# Shaping a nanobody against a PTS subunit IIA

A helical protein surface that mixes greasy side chains with polar and charged ones poses a chemical puzzle: a binder has to cover the former without stranding the latter away from water. Here that surface belongs to the PTS lactose/cellobiose transporter subunit IIA from Anaerococcus, and the binder is a 112-residue nanobody.

Target sequence: MNNLEEICMQLITFAGSAKSSYIEAMTQARYGELDRARDLISKGKDAYSKCHEIHQQMFTENFNLDESMKTILLVHAEDQMMASETICILAEEIIKSYERIINLENKGES

Starting nanobody: EVQLVESGGGLVQAGGSLRLSCVASGIDISSTLIAWYRQPPGNERDWVATIQGDSTSYADSVKGRFTVSRDNAKNTLYLQMNSLEPEDTATYYCWDNRFNIWGQGTLVTVSS

A model of the two together, with the target as the first chain:
């Protein structure tokens, strides 16, 4: 893993894996599976930590951005990482919301 | 509903060529970053090649031997593999970035 394109593809793939886990967490929470949803959040954060490790590697190397594909992949990698972070925040809020809904339903007021 | 289906794998002699196909449904491959990965036996999945728009990129290990392309009318991604080596033996996967969808894979075996 020494060229920029390979690094960017690793970032994009790990960010995608994190995003998928966060989205599935929200689905599980909708079905009342709150413990499963929290496990999926944790799994997504583990995948995202790989992005962070790899991204830090970029700061220790000099890369030439003289080709348009390198720039395209770098920008895409950064936006996928940001999107994954954003979705994590929203997924955690959605889980909290379903927890409240489930509590209201258990009180027999639903 | 989004599905990627690889085909074209098989047994080929070293120095030979093989063309893989990935047919997409539920997604327009012209609107996404789409890529080939491979998983050698007993190893992790490695990136092979990417296409986004008209731009392509390749892992160093396949540069000059492999070519990624697509046919937008058929919604199909291709991987042309030339000068195959036993080290290219792997299950090859098509992957879509927009939905993080993997295909089922197609096995390529390169014999010496």
């Amino acid at each position: 893993m020494n060229n920029l394109e390979e690094i960017c593809m690793q970032l994009i793939t790990f960010a995608g894996s994190a995003k998928s886990s966060y989205i599935e967490a929200m689905t599980q929470a909708r079905y009342g599976e709150l413990d499963r949803a929290r496990d999926l959040i944790s799994k997504g954060k583990d995948a995202y930590s790989k992005c962070h490790e790899i991204h830090q590697q970029m700061f220790t190397e000099n890369f030439n951005l003289d080709e348009s594909m390198k720039t395209i992949l770098l920008v895409h990698a950064e936006d996928q990482m940001m999107a994954s972070e954003t979705i994590c925040i929203l997924a955690e809020e959605i889980i909290k919301s379903y927890e409240r809904i489930i509590n209201l339903e258990n009180k027999g007021e639903s | 509903e989004v599905q990627l289906v690889e085909s074209g794998g098989g047994l080929v002699q070293a120095g030979g060529s093989l063309r893989l196909s990935c047919v997409a449904s539920g997604i327009d491959i012209s609107s996404t970053l789409i890529a080939w990965y491979r998983q050698p036996p007993g190893n992790e999945r490695d990136w092979v090649a990417t296409i986004q728009g008209d731009s392509t990129s390749y892992a160093d290990s396949v540069k000059g031997r492999f070519t990624v392309s697509r046919d937008n009318a058929k919604n199909t991604l291709y991987l042309q593999m030339n000068s195959l080596e036993p080290e290219d033996t792997a299950t090859y996967y098509c992957w879509d970035n927009r939905f993080n969808i993997w295909g089922q894979g197609t096995l390529v075996t390169v014999s010496s």

Every structure and binding effect below is computed, and nothing has been measured. Numbering runs sequentially along each chain, with no antibody scheme.

At the start, binder residues L33, Y37, W47, T50 and W95 surround the target's M9, while binder N97 and N100 in CDR3 hydrogen-bond to target H76 and S20, respectively. Each mutant is made from the parent sequence, the best design so far, and only an improvement replaces it.

## L to F at position 33, T to A at 50, S to K at 57

Binder L33 rests against target M9 and H76, T50 against target M9, and S57 against target M69. On a quick computational pass, the trio seems to hurt binding. No reliable docking arrangement emerges. Adding bulk in one place and removing it in another may spoil the fit around M9, but no single change can be blamed.

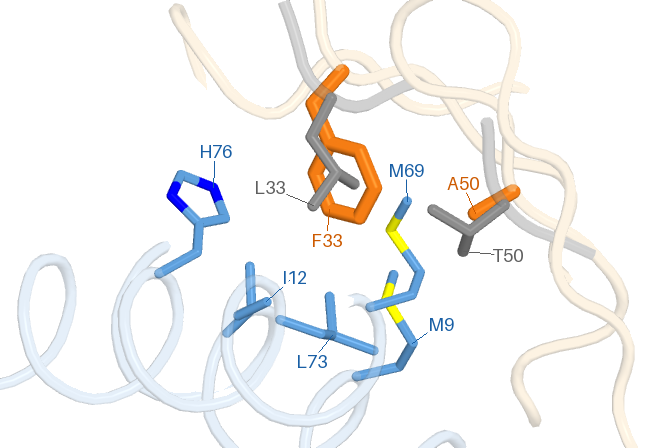
L to F at position 33 and T to A at 50, with old side chains gray, new ones orange, and target residues including M9 and H76 blue. Each close-up shows one of several predicted models, with close polar atoms joined by dashes; some don't hold up in repeat predictions, and the text doesn't count them.

## D to T at position 28

Binder D28, in CDR1, has no stable contact with the target. The threonine variant keeps its predicted affinity. T28 finds no partner either, and although binder W95 loses its contact with target T13, that appears to cost little.

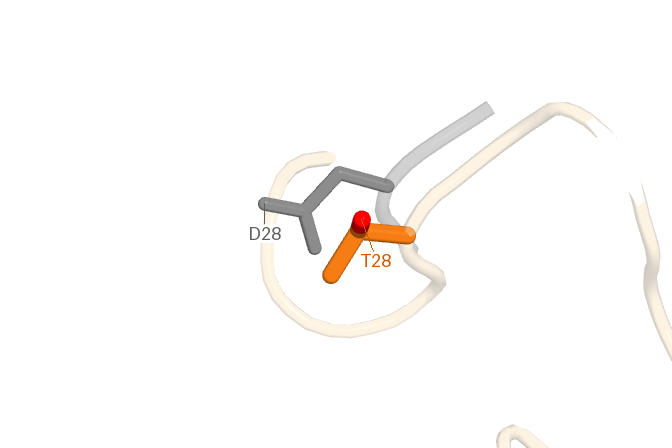
D to T at position 28, with no target residue close enough to draw.

## S to L at position 55, S to Y at 57, W to N at 95

Both binder serines touch target M69, and W95 covers target M9, I12 and T13. The model says these changes weaken the interface. It cannot place the mutant with confidence. Losing tryptophan's broad ring is a plausible cause, though the other changes may contribute.

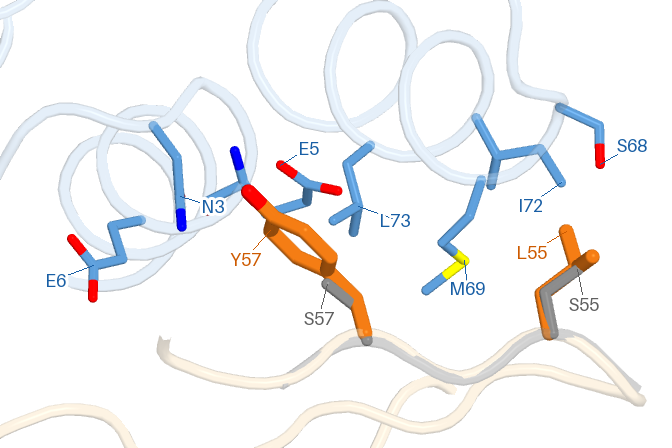
S to L at position 55 and S to Y at 57, overlaid on the earlier pose near target M69, I72 and L73.

## S to H at position 55, S to F at 57, N to D at 97

The same serines beside target M69 change along with binder N97, which touches target I12 and hydrogen-bonds to H76. At first pass, the prediction looks binding-neutral. H55 meets target I72, and F57 reaches target E5, M69 and L73. D97 keeps the hydrogen bond but loses I12, so gains and losses may cancel.

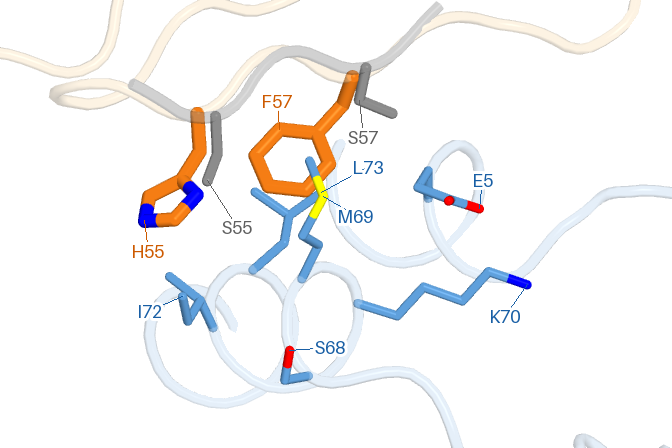
S to H at position 55 and S to F at 57, beside target E5, M69, I72 and L73.

## N to E at position 97

Now binder N97, the partner of target I12 and H76, changes alone. The glutamate variant gains predicted affinity and becomes the parent sequence.

E97 retains both interactions and also lies against H76. Its extra methylene probably lets it cover more surface while its carboxylate accepts the hydrogen bond. Elsewhere, binder A59 picks up target E6, and binder S57 eases away from target M69.

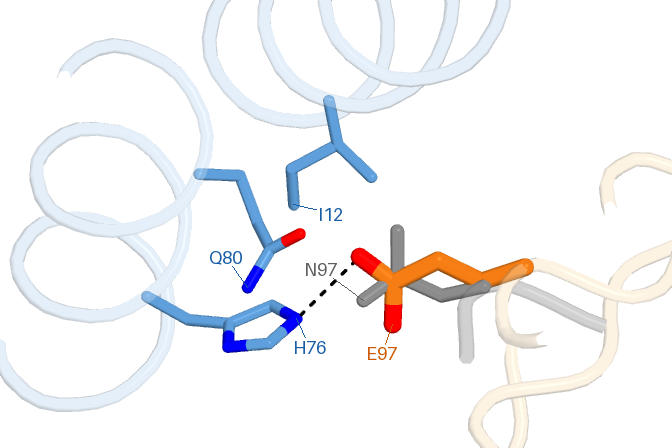
N to E at position 97, with target I12, H76 and Q80.

## A to G at position 35, S to K at 57, E to R at 97

Binder A35 grazes target M9, S57 brushes target E5, M69 and L73, and E97 holds target I12 and H76. According to the model, this set weakens the interface severely. No dependable complex forms. Arginine reverses the charge facing H76 and cannot accept a hydrogen bond as glutamate does, making it one suspect among three.

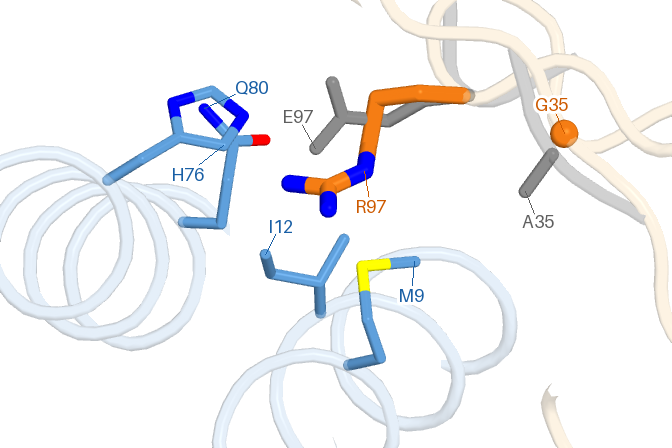
E to R at position 97 and A to G at 35, overlaid on the earlier pose near target M9, I12 and H76.

## E to T at position 97

Binder E97 lies against target I12 and hydrogen-bonds to H76. A quick prediction suggests that threonine hurts binding. T97 only skims target I12 and Q80, and several contacts shift elsewhere. The short, branched side chain probably cannot reach the histidine.

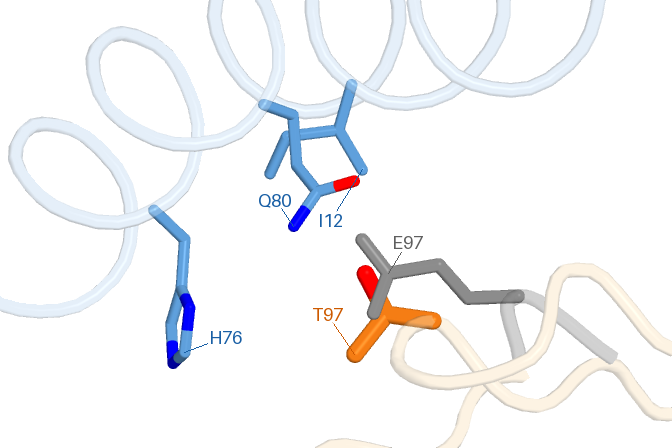
E to T at position 97, with target I12, H76 and Q80.

## A to E at position 35

The small binder A35 sits just within reach of target M9. The glutamate variant suffers a large loss of predicted affinity. Its placement is uncertain, but forcing a longer, charged group into the nonpolar cluster around M9 is likely to be costly.

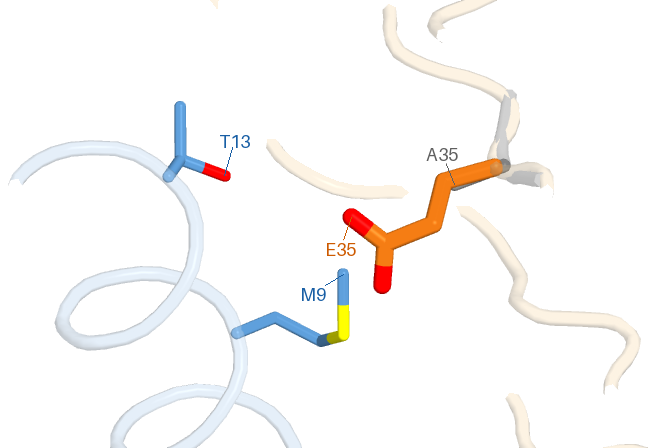
A to E at position 35, overlaid on the earlier pose near target M9 and T13.

## N to D at position 100

In the parent sequence, binder N100 rests on target S20. The model says aspartate strengthens the interface, and the change is carried forward. D100 touches both target G16 and S20. Because the two side chains are similar in size, charge may explain the gain, perhaps through attraction to the target's nearby K19, though no salt bridge appears.

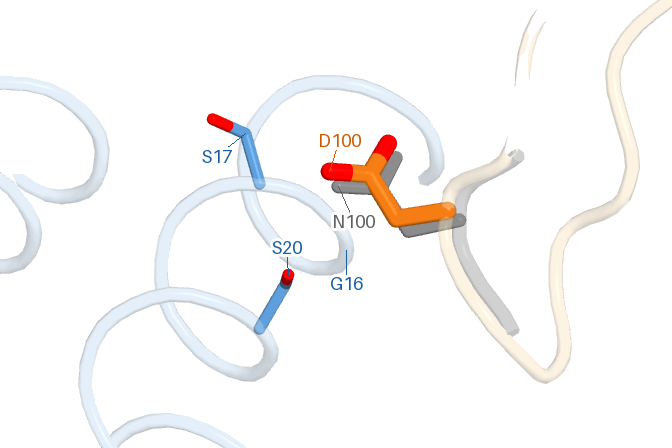
N to D at position 100, with target G16, S17 and S20.

## S to I at position 55

Binder S55 sits against target M69. On a quick computed look, isoleucine seems to hurt binding. I55 keeps M69 and adds target I72, so the contacts do not explain the loss.

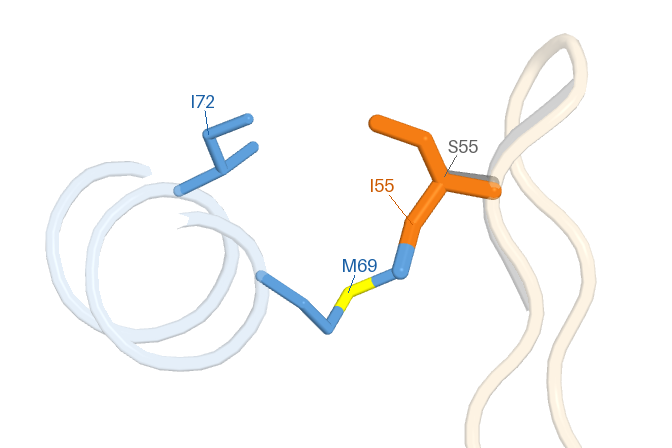
S to I at position 55, with target M69 and I72.

## Q to L at position 52, S to D at 55, S to F at 57

In the binder's CDR2, Q52 grazes target H76, S55 touches target M69, and S57 skims target E5 and L73. This variant gains affinity in the prediction, and all three changes enter the parent sequence.

L52 now settles against H76 and F57 against L73, while D55 only brushes target I72. Binder L33 also gains target I12. Better nonpolar coverage is the likely benefit, but the credit belongs to the set.

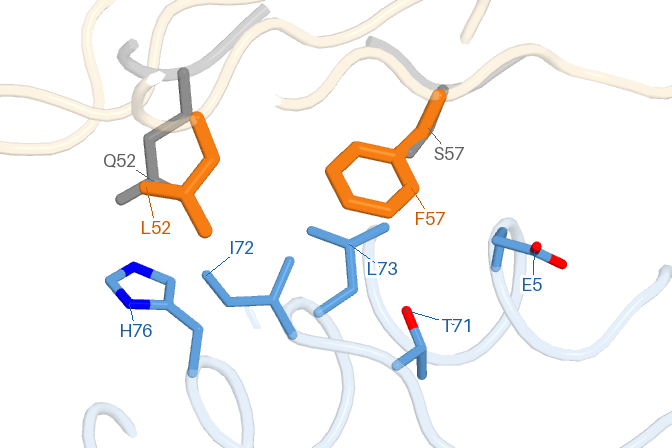
Q to L at position 52 and S to F at 57, near target I72, L73 and H76.

## S to E at position 30

Binder S30 has no lasting target partner. The model says glutamate leaves the interface intact. Binder F57 gains a contact with target E5, but E30 makes none and probably faces water. The parent sequence stands.

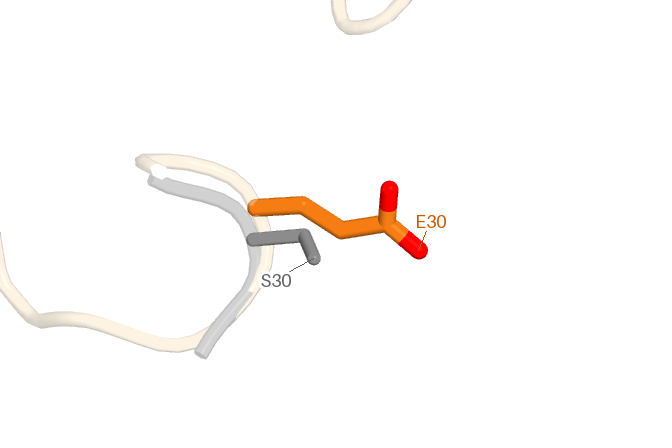
S to E at position 30, with no target residue in drawing range.

## S to E at position 30, T to L at 56, F to N at 99

None of these binder residues consistently touches the target. A quick computational pass finds the combination roughly binding-neutral. E30 stays clear, L56 grazes target M69, and N99 grazes target S20, presumably too lightly to matter.

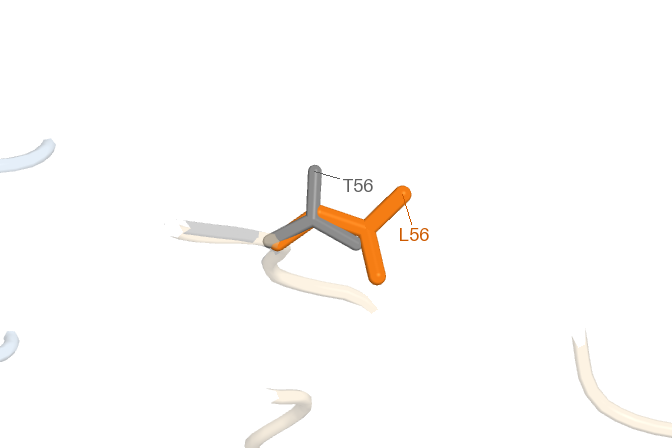
T to L at position 56, with no target residue near enough to show.

## L to F at position 33, D to Y at 55, F to L at 57

Binder L33 contacts target I12, D55 brushes target I72, and F57 leans on target L73. The variant is predicted to lose much of its affinity. It has no trustworthy bound arrangement. Both mutants carrying F33 fare poorly, which suggests crowding there, but neither isolates it.

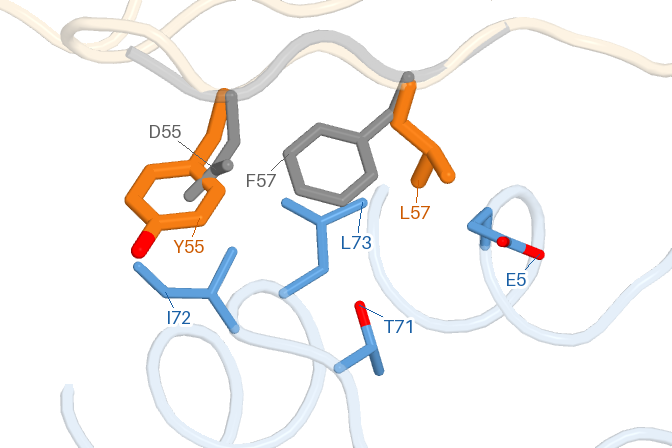
D to Y at position 55 and F to L at 57, overlaid on the earlier pose near target I72 and L73.

## F to M at position 57, E to S at 97, D to L at 100

Binder F57 covers target L73, while E97 and D100 hydrogen-bond to target H76 and S20. The model says these changes greatly weaken the interface.

The nanobody docks differently, with M57 on target E6, M9 and Q10, L100 on target G16 and K19, and S97 scarcely reaching target I12. Removing two polar anchors along with the aromatic ring may release the original orientation.

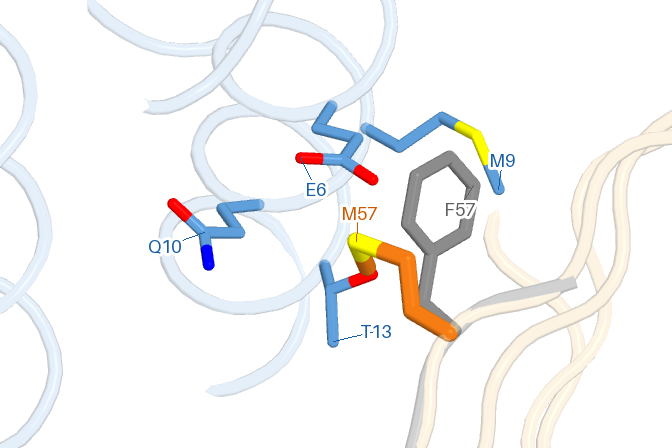
F to M at position 57, with the old binder overlaid on the new pose near target E6, M9 and Q10.

## A to L at position 35, D to E at 55, W to Y at 95

Binder A35 and D55 lightly touch target M9 and I72, respectively, and W95 lies across target I12 and T13. At first pass, the set seems to hurt predicted binding badly. No convincing pose results. Leucine may overfill the space beside M9, and tyrosine may cover less than tryptophan.

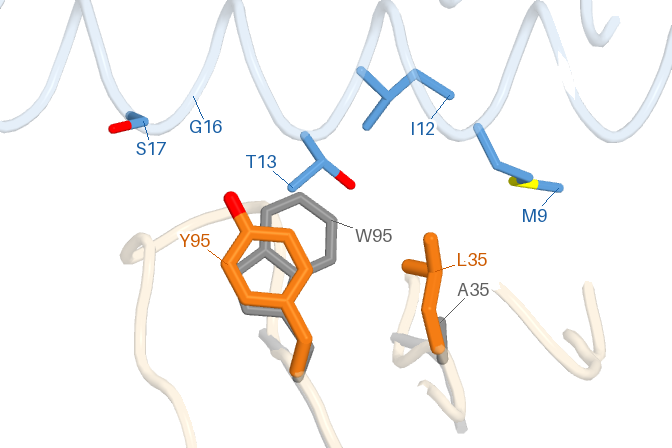
A to L at position 35 and W to Y at 95, with target M9, I12 and T13.

## F to L at position 57, A to H at 59, W to Y at 95

Binder F57 meets target L73, A59 meets target E6, and W95 spans target I12 and T13. This variant's computed affinity drops sharply.

L57 touches target E5, M69 and L73, and H59 hydrogen-bonds to E6, but Y95 loses I12. Binder L33 also loses I12, L52 leaves target H76, and Y37 trades its hydrogen bond to T13 for simple contact. New interactions at the edge apparently cannot offset a disturbed center.

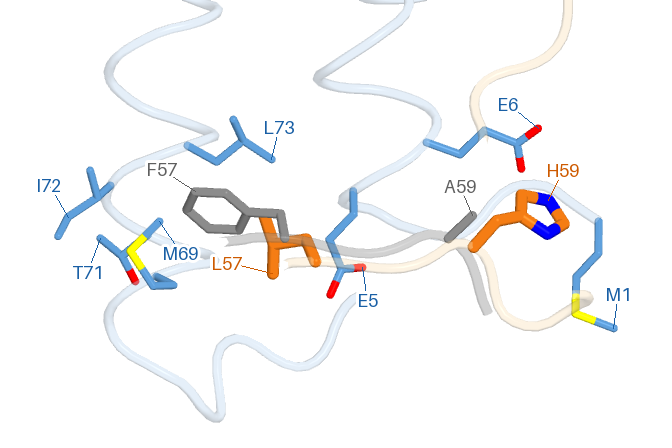
F to L at position 57 and A to H at 59, with target E5, E6, M69 and L73.

## D to T at position 28, in the current parent sequence

Binder D28 still has no regular target contact. The model says threonine leaves the interface as it is. T28 also stays out of contact, probably beyond the binding surface, and is not kept.

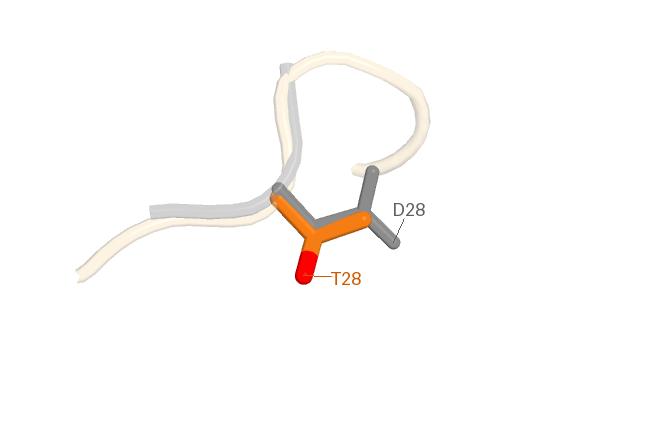
D to T at position 28, with no target residue close enough to appear.

## What the predictions favor

The best design carries Q to L at position 52, S to D at 55, S to F at 57, N to E at 97 and N to D at 100. Its predicted binding is far better than that of the starting nanobody, with moderate confidence in the modelled interface.

Final nanobody: EVQLVESGGGLVQAGGSLRLSCVASGIDISSTLIAWYRQPPGNERDWVATILGDDTFYADSVKGRFTVSRDNAKNTLYLQMNSLEPEDTATYYCWDERFDIWGQGTLVTVSS

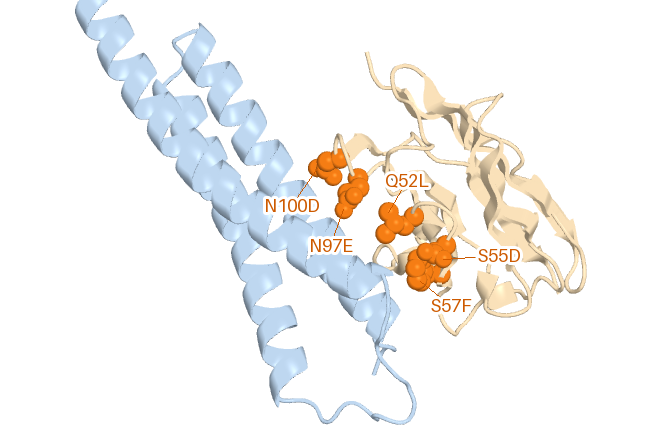
The whole final complex, with the target pale blue, the binder pale orange, and side chains that differ from the start as orange spheres.

The predictions favor a closely fitted, largely nonpolar center. Binder W47 and T50 cover target M9, binder L33 and W95 cover target I12, and binder Y37 hydrogen-bonds to target T13. In CDR2, a leucine at 52 against target H76 and an aromatic ring at 57 against target L73 are favored as a set with D55.

Around that center, the predictions favor acidic side chains. The clearest evidence supports a glutamate at 97, long enough to lie against target H76 while hydrogen-bonding to it, and an aspartate at 100 beside target S20. Binder D60, never varied, hydrogen-bonds to target N3.

They argue against glutamate in place of the small A35, threonine at 97 and isoleucine at 55. Replacing W95 or enlarging L33 also looks risky, though that evidence comes only from combined changes. Extra contacts alone do not ensure better predicted binding, so the safer course is to preserve the central fit and its polar anchors.